# Redesigning a helical minibinder against TrmB

Our target was TrmB, a transcriptional regulator from Halobacteria, or possibly just one domain of it. The site spanned a helical surface, neighbouring strands and nearby loops. Against it we had a 63-residue minibinder with two helices.

Target sequence: MSELFYVVDVGDPSETETRQLYQNTSEEVSVITNSFAYFDDVRPAVEDALERGIDISVLFLDPRLLPEAKAAVQVEIVDELASAYSQIDYRFSETVLPWRGTFIDPSMDYDSGKAIFLVEETDVPNHRRQAAITENGSFVAGMKQYFDLIWEYKSLVDRPSR

Starting binder: KKKKKKKKKFLKKLIKVAEKQLKILKNFLKDKGLSEEAKKFLKKFIKFLSFHKKLKKEKIKIQ

Computed backbone of the complex, before any changes:
């Protein structure tokens, strides 16, 4: 069977796909993000997943590596997660990863998982970017392995100050 | 020292993961039903992931 792979524009199309990931997950969600600025657009799906007992982990980028405006958005989202969504685990990556996005339900047997992600490009505005969607279990497992390595060995629990 | 050895082991693990993902991405390019937009995305991502892998290899050399 062919593995699903296609692209959508960043914006409403990618947000729709992201909400569907939260809706379709049965075990866990991992998020790699700079500031999680789109959180309000996926909030109902996040809340539903948490109510279903889904584990959600967020890897933000260290705010010292962000433009000031994005770091300001990030602190607002982090404060909200800390106060209202204490079930969500989050850390701050000390390094830029080659992609950003959301992936669900990785399997060490490579027989499950789905991801939406975009290439971490500098100097390209979001409205000119595309996100890819894939159900290739081996690729999603690789994303999880990369996530776990950064989480364990190259991330901060406390948000650094600018 | 232990910190230097631990960092080198971490970087080698990241490189191995990146190599596995690059193989998968290159296999996607062999799919003849792939849209031109998806081909463009894949070529871009292969280039970007290869660059990140090269940076990790360079960090190992300076240690």
């Amino acid at each position: 069977m062919s593995e699903l792979f296609y692209v959508v524009d960043v914006g409403d199309p990618s947000e729709t796909e992201t909400r569907q990931l939260y809706q379709n997950t049965s075990e866990e969600v991992s998020v790699i993000t700079n500031s999680f600025a789109y959180f309000d657009d996926v909030r109902p799906a996040v809340e539903d997943a948490l109510e279903r007992g889904i584990d959600i982990s967020v890897l933000f980028l260290d705010p010292r590596l962000l433009p000031e405006a994005k770091a300001a958005v990030q602190v607002e989202i982090v404060d909200e997660l800390a106060s209202a969504y204490s079930q969500i685990d989050y850390r701050f990556s000390e390094t830029v990863l080659p992609w950003r996005g959301t992936f669900i339900d990785p399997s060490m047997d490579y027989d499950s998982g789905k991801a939406i992600f975009l290439v971490e490009e500098t100097d390209v505005p979001n409205h000119r970017r595309q996100a890819a969607i894939t159900e290739n279990g081996s690729f999603v497992a690789g994303m999880k392995q990369y996530f776990d390595l950064i989480w364990e060995y190259k991330s901060l629990v406390d948000r650094p100050s600018r | 020292k232990k910190k230097k050895k631990k960092k080198k082991k971490f970087l080698k693990k990241l490189i191995k993961v990146a190599e596995k993902q690059l193989k998968i991405l290159k296999n996607f390019l062999k799919d003849k039903g792939l849209s031109e937009e998806a081909k463009k995305f894949l070529k871009k991502f292969i280039k970007f992931l290869s660059f990140h892998k090269k940076l990790k290899k360079e960090k190992i050399k300076i240690q």

Every structure and outcome here was computed, and none was measured. Each variant was built on the best design so far, which we'll call the baseline, and compared with it.

## p.Phe41Trp, p.Leu49Trp and p.His52Ile

Adding p.Phe41Trp, p.Leu49Trp and p.His52Ile was predicted to weaken binding greatly. On the binder's second helix, Phe41 had nestled among target residues including Phe5, Val7 and Phe117, while Leu49 and His52 had rested on target Pro98. The variant could not be placed reliably. Perhaps the tryptophans were too bulky, but no mutation was tested separately.

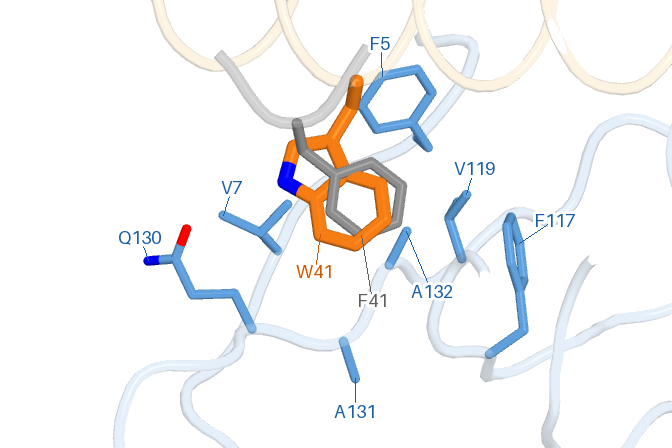
The p.Phe41Trp site, with the old side chain gray, the new one orange, and target residues including Phe5, Val7 and Phe117 blue. Here and below, any dashes link polar atoms that lie close in one sampled model; the text counts only contacts that most of the models share.

## p.Phe10Met and p.Ile24Glu

The binder bearing p.Phe10Met and p.Ile24Glu fell far below the baseline in the predictions. In its first helix, Phe10 had covered target Leu149, Ile150, Tyr153 and Lys154, and Ile24 had met target Ser138 and Phe139. No dependable pose emerged. Losing a ring and putting charge against a greasy surface were both plausible causes.

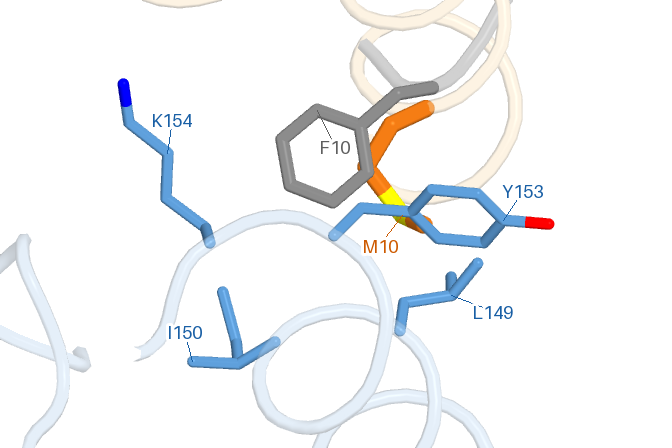
The p.Phe10Met mutation laid onto the earlier pose, beside target Leu149, Ile150, Tyr153 and Lys154.

## p.Leu25Pro

The p.Leu25Pro mutation was classed as strongly reducing predicted affinity. Binder Leu25 had leaned on target Phe139, and with proline the binding arrangement became uncertain. Proline cannot donate a backbone hydrogen bond, so it probably disrupted the first helix.

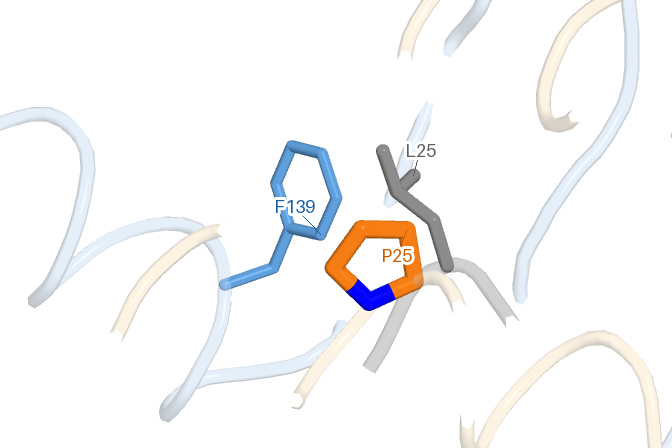
The p.Leu25Pro site beside target Phe139.

## p.Gln21Lys, p.Lys44Glu and p.Lys56Glu

Together, p.Gln21Lys, p.Lys44Glu and p.Lys56Glu were expected to bind far less tightly than the baseline. Binder Gln21 had hydrogen-bonded to the backbone of target Phe139, Lys44 had formed a salt bridge with target Glu121, and Lys56 had only grazed target Tyr146. No trustworthy complex resulted. Repulsion between the new Glu44 and target Glu121 was one possible contributor.

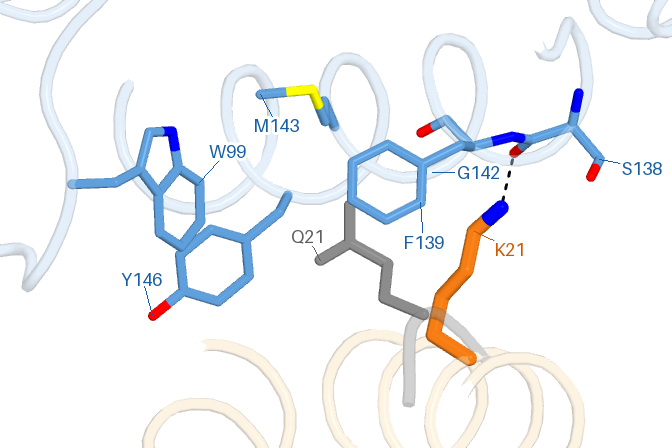
The p.Gln21Lys site, with target residues including Phe139, Gly142 and Tyr146.

## p.Ala38Ser

Adding p.Ala38Ser made little difference to predicted binding. Both side chains sat against target Phe5, suggesting that either small residue fitted, although binder Gln21 lost its backbone hydrogen bond. We kept alanine.

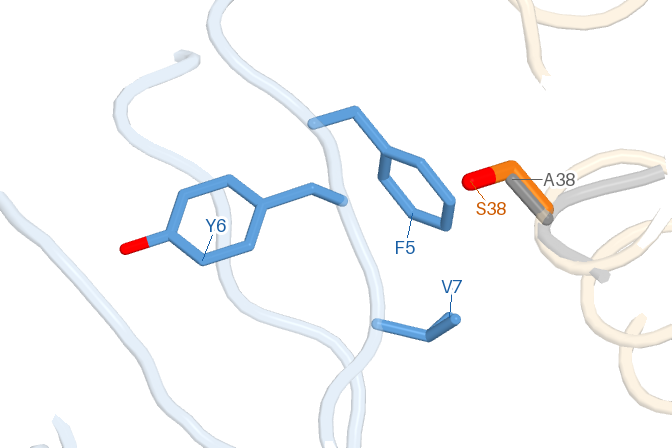
The p.Ala38Ser site beside target Phe5, Tyr6 and Val7.

## p.Lys6Arg, p.Lys9Arg and p.Leu14Ile

The binder bearing p.Lys6Arg, p.Lys9Arg and p.Leu14Ile outperformed the baseline in the predictions and replaced it. Neither lysine had held a steady contact. Arg6 now reached target Glu152, making a salt bridge and a backbone hydrogen bond, and lay against target Tyr153, which Arg9 merely brushed. Ile14 kept leucine's contacts with target Tyr146 and Leu149 but lost Ile150. Arginine's long reach at position 6 offered a tempting explanation, though the mutations were never separated.

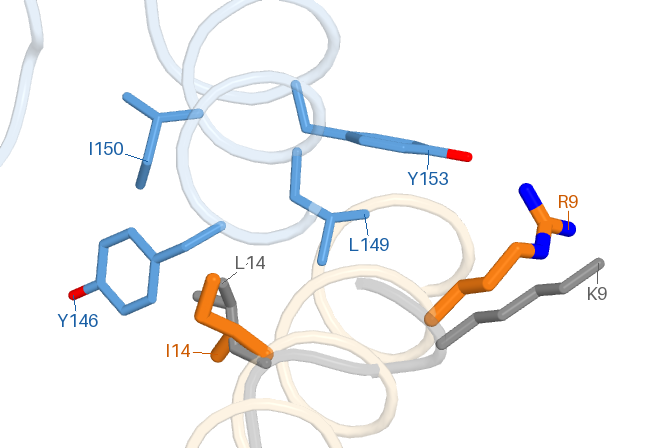
The p.Leu14Ile and p.Lys9Arg sites, with target Tyr146, Leu149, Ile150 and Tyr153.

## p.Lys7Glu and p.Leu34Ile

The pair p.Lys7Glu and p.Leu34Ile was classed as strongly enhancing predicted affinity, and became the baseline. Binder Lys7 had lacked a stable partner, whereas Glu7 formed a salt bridge with target Lys154. In the binder's loop, Ile34 gave up leucine's contact with target Phe5. Charge complementarity looked the likelier benefit, but this pair alone could not settle that.

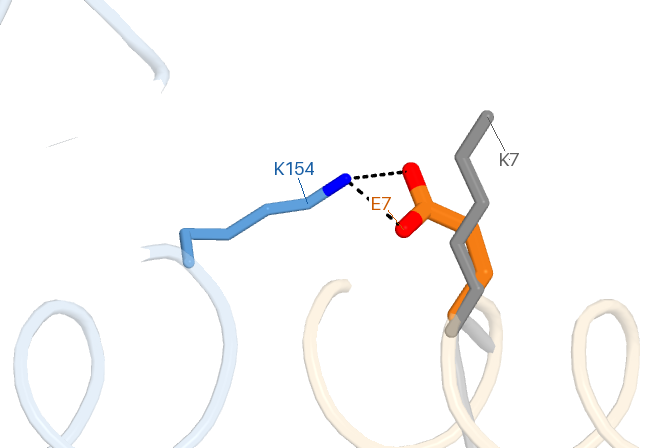
The p.Lys7Glu site beside target Lys154.

## p.Phe41Gln

Taken alone, p.Phe41Gln was expected to bind far less tightly than the baseline. The binder's ring had packed against target Val7, Phe117, Leu118, Val119, Ala131 and Ala132, and glutamine left no convincing pose. A polar amide presumably suited this hydrophobic patch poorly. With the earlier tryptophan variant, this suggested that both shape and chemistry mattered here.

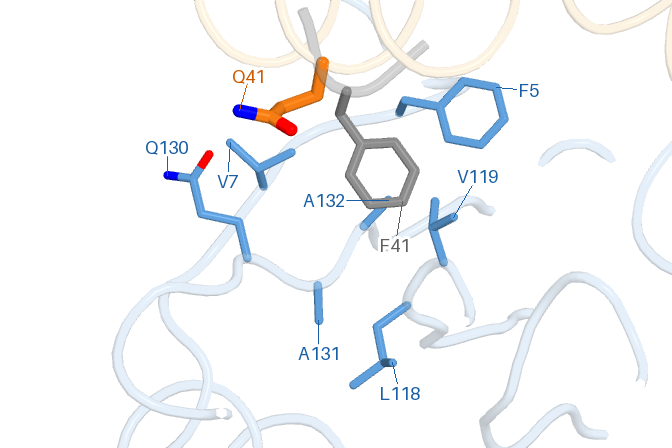
The p.Phe41Gln mutation laid onto the earlier pose, among target residues including Val7, Val119 and Ala132.

## p.Lys13Met

Adding p.Lys13Met left predicted binding about the same. Methionine preserved the binder's contact with target Leu149 and added Tyr153. So the extra packing brought no clear benefit, and lysine stayed.

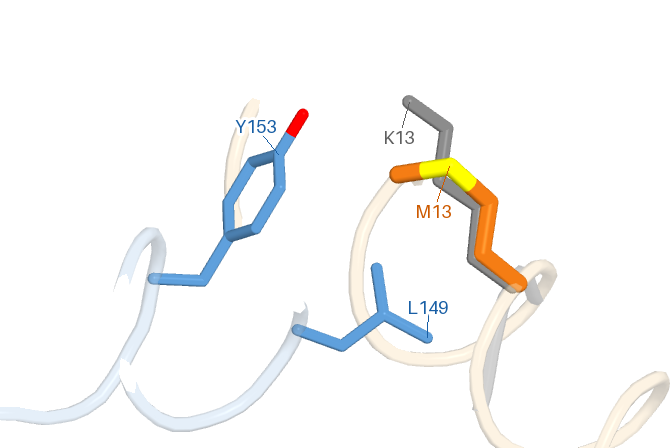
The p.Lys13Met site beside target Leu149 and Tyr153.

## p.Phe28Met

The binder bearing p.Phe28Met underperformed the baseline in the predictions. Its Phe28 had rested on target Leu4 and Phe5, while methionine met Phe5 and Asn136. A flexible chain probably covered this surface less well than a flat ring.

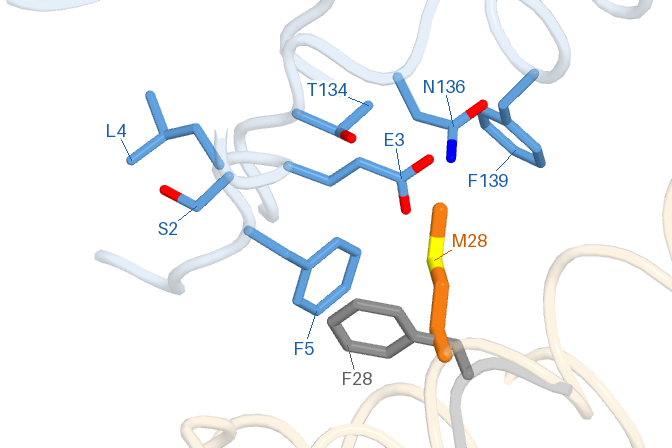
The p.Phe28Met site, with target residues including Leu4, Phe5 and Asn136.

## p.Glu7Asp, p.Val17Tyr and p.Gly33Thr

The combination of p.Glu7Asp, p.Val17Tyr and p.Gly33Thr was classed as sharply reducing predicted affinity. Binder Asp7 retained the salt bridge to target Lys154, and Thr33, replacing an unengaged loop glycine, skimmed target Ser2. Val17 had fitted against target Gly142, Gln145 and Tyr146, but tyrosine met Gln145 and Leu149 instead, and binder Lys20 lost its hydrogen bond to Gln145. Crowding at position 17 was a reasonable but untested explanation.

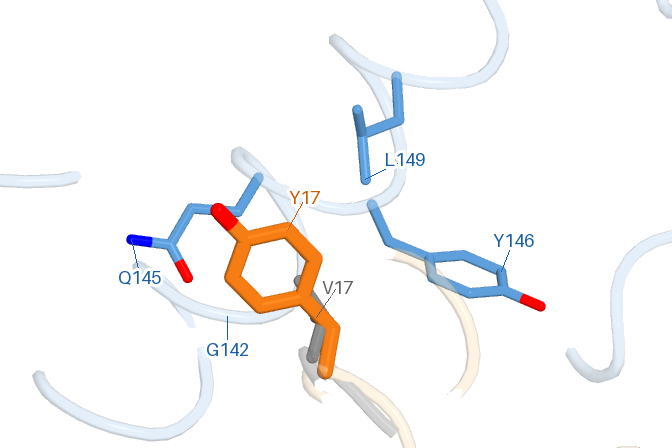
The p.Val17Tyr site, with target Gly142, Gln145, Tyr146 and Leu149.

## p.Ile34Leu and p.Ala38Pro

Together, p.Ile34Leu and p.Ala38Pro were expected to bind much less tightly than the baseline. Neither residue at binder position 34 engaged the target steadily, and Pro38 still touched target Phe5, as alanine had. The contacts did not explain the drop, though proline may have strained the second helix.

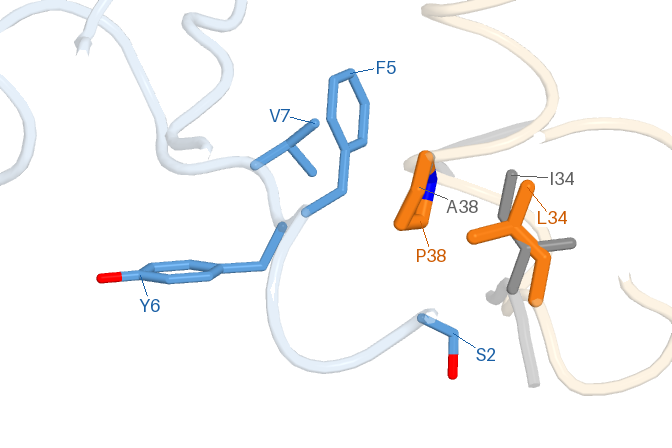
The p.Ala38Pro and p.Ile34Leu sites, with target Ser2, Phe5, Tyr6 and Val7.

## p.Phe48Asn

Adding p.Phe48Asn was predicted to tighten binding, and we carried it forward. Binder Phe48 had lain across target Val119, Glu120 and Glu121. Asparagine hydrogen-bonded to the backbones of target Pro98 and Glu120 while packing against Pro98 and Val119. Notice the contrast with position 41: here an amide apparently satisfied polar backbone groups that a phenyl ring could not.

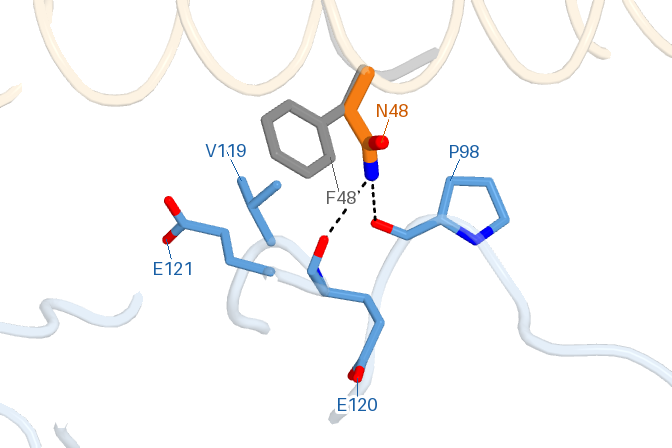
The p.Phe48Asn site, with target Pro98, Val119, Glu120 and Glu121.

## p.Val17Ala and p.Lys56Arg

The binder bearing p.Val17Ala and p.Lys56Arg trailed the baseline in the predictions. Valine's packing on target Gly142, Gln145 and Tyr146 gave way to glancing contacts with Tyr146 and Leu149. Arg56 stayed peripheral, like the lysine before it, and binder Gln21 lost its hydrogen bond. Alanine may have underfilled the spot that tyrosine seemed to crowd, though neither was tested alone.

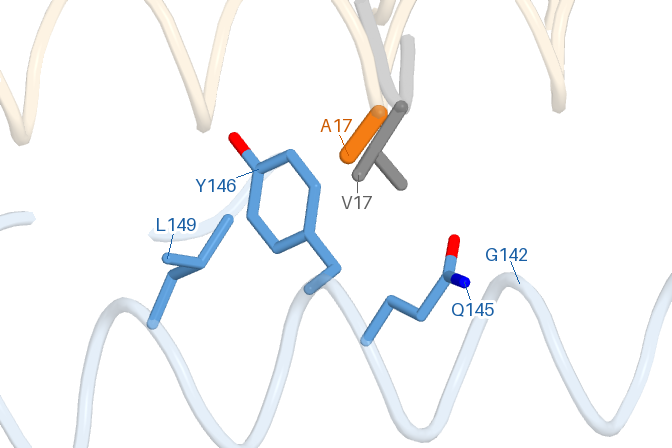
The p.Val17Ala site, with target Gly142, Gln145, Tyr146 and Leu149.

## p.Glu7Lys

The p.Glu7Lys reversal was classed as greatly reducing predicted affinity. The salt bridge to target Lys154 vanished, and the binder adopted a different pose, with its Lys7 against target Val7. This single mutation supported the idea that an acid here helped hold the binder in place.

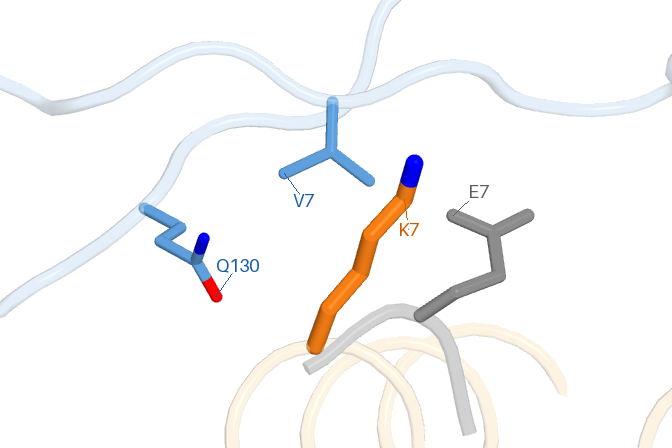
The p.Glu7Lys site, with the old binder laid onto the new pose, near target Val7 and Gln130.

## p.Leu42Ile and p.Phe45His

Together, p.Leu42Ile and p.Phe45His were expected to bind far more weakly than the baseline. Binder Leu42 had touched target Phe5, and Phe45 had sat among target Pro98, Trp99, Phe117, Val119 and Phe139. In an altered pose, Ile42 met target Leu149 and His45 hydrogen-bonded to target Tyr110. Histidine may have been too polar for the original pocket, although isoleucine could also have contributed.

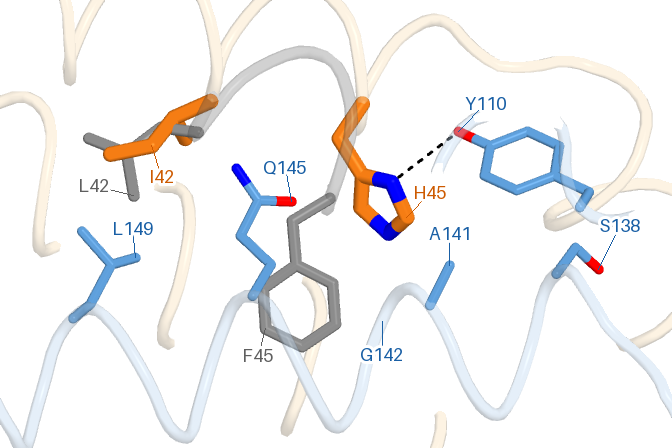
The p.Phe45His and p.Leu42Ile sites, with the old binder laid onto the new pose, near target Tyr110, Gln145 and Leu149.

## p.Lys16Pro, p.Gln21Met and p.Lys44Arg

Adding p.Lys16Pro, p.Gln21Met and p.Lys44Arg was predicted to weaken binding. Binder position 16 stayed clear of the target. Met21 gained packing on target Trp99, Met143 and Tyr146 but lost glutamine's hydrogen bond. Arg44 kept the salt bridge to target Glu121 while losing Val119, and binder Asn48 lost its bond to target Glu120. Those losses, or a proline within the first helix, could have outweighed the new packing.

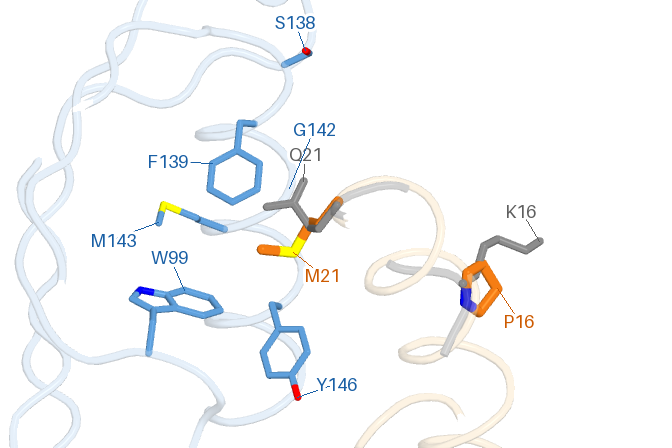
The p.Gln21Met and p.Lys16Pro sites, with target residues including Trp99, Phe139, Met143 and Tyr146.

## What this target wanted

The best design carried p.Lys6Arg, p.Lys7Glu, p.Lys9Arg, p.Leu14Ile, p.Leu34Ile and p.Phe48Asn. It was predicted to bind far better than the starting binder, with a confidently modelled interface.

Final binder: KKKKKREKRFLKKIIKVAEKQLKILKNFLKDKGISEEAKKFLKKFIKNLSFHKKLKKEKIKIQ

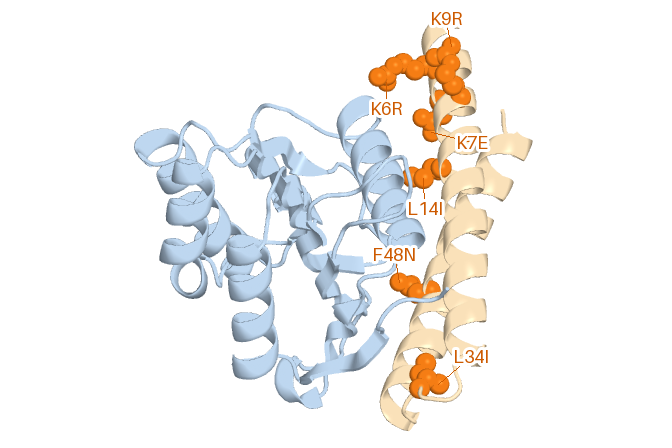
The final complex, with the target pale blue, the binder pale orange, and side chains that differ from the start as orange spheres.

So what did the predictions favor? First, a hydrophobic core. Binder Phe41 and Phe45 packed around target Phe117 and Val119, and Phe28 covered target Phe5, with a small residue at 38 nearby. Binder Phe10, Ile14 and a medium-sized Val17 followed the target's helix, while Ile24 and Leu25 met target Phe139. The evidence was most direct at 28 and 41, which were changed singly.

Second, they favored polar partners around that core: binder Glu7 for target Lys154, and Asn48 for the backbone of target Pro98 and Glu120. Binder Arg6 and Lys44 complemented target Glu152 and Glu121, though their contributions were never isolated.

They argued against prolines in the helices, polar replacements for the core rings, and positive charge facing target Lys154. Extra bulk or extra contacts did not reliably help. The designs favored were those whose side chains matched the size and polarity of the surface opposite them.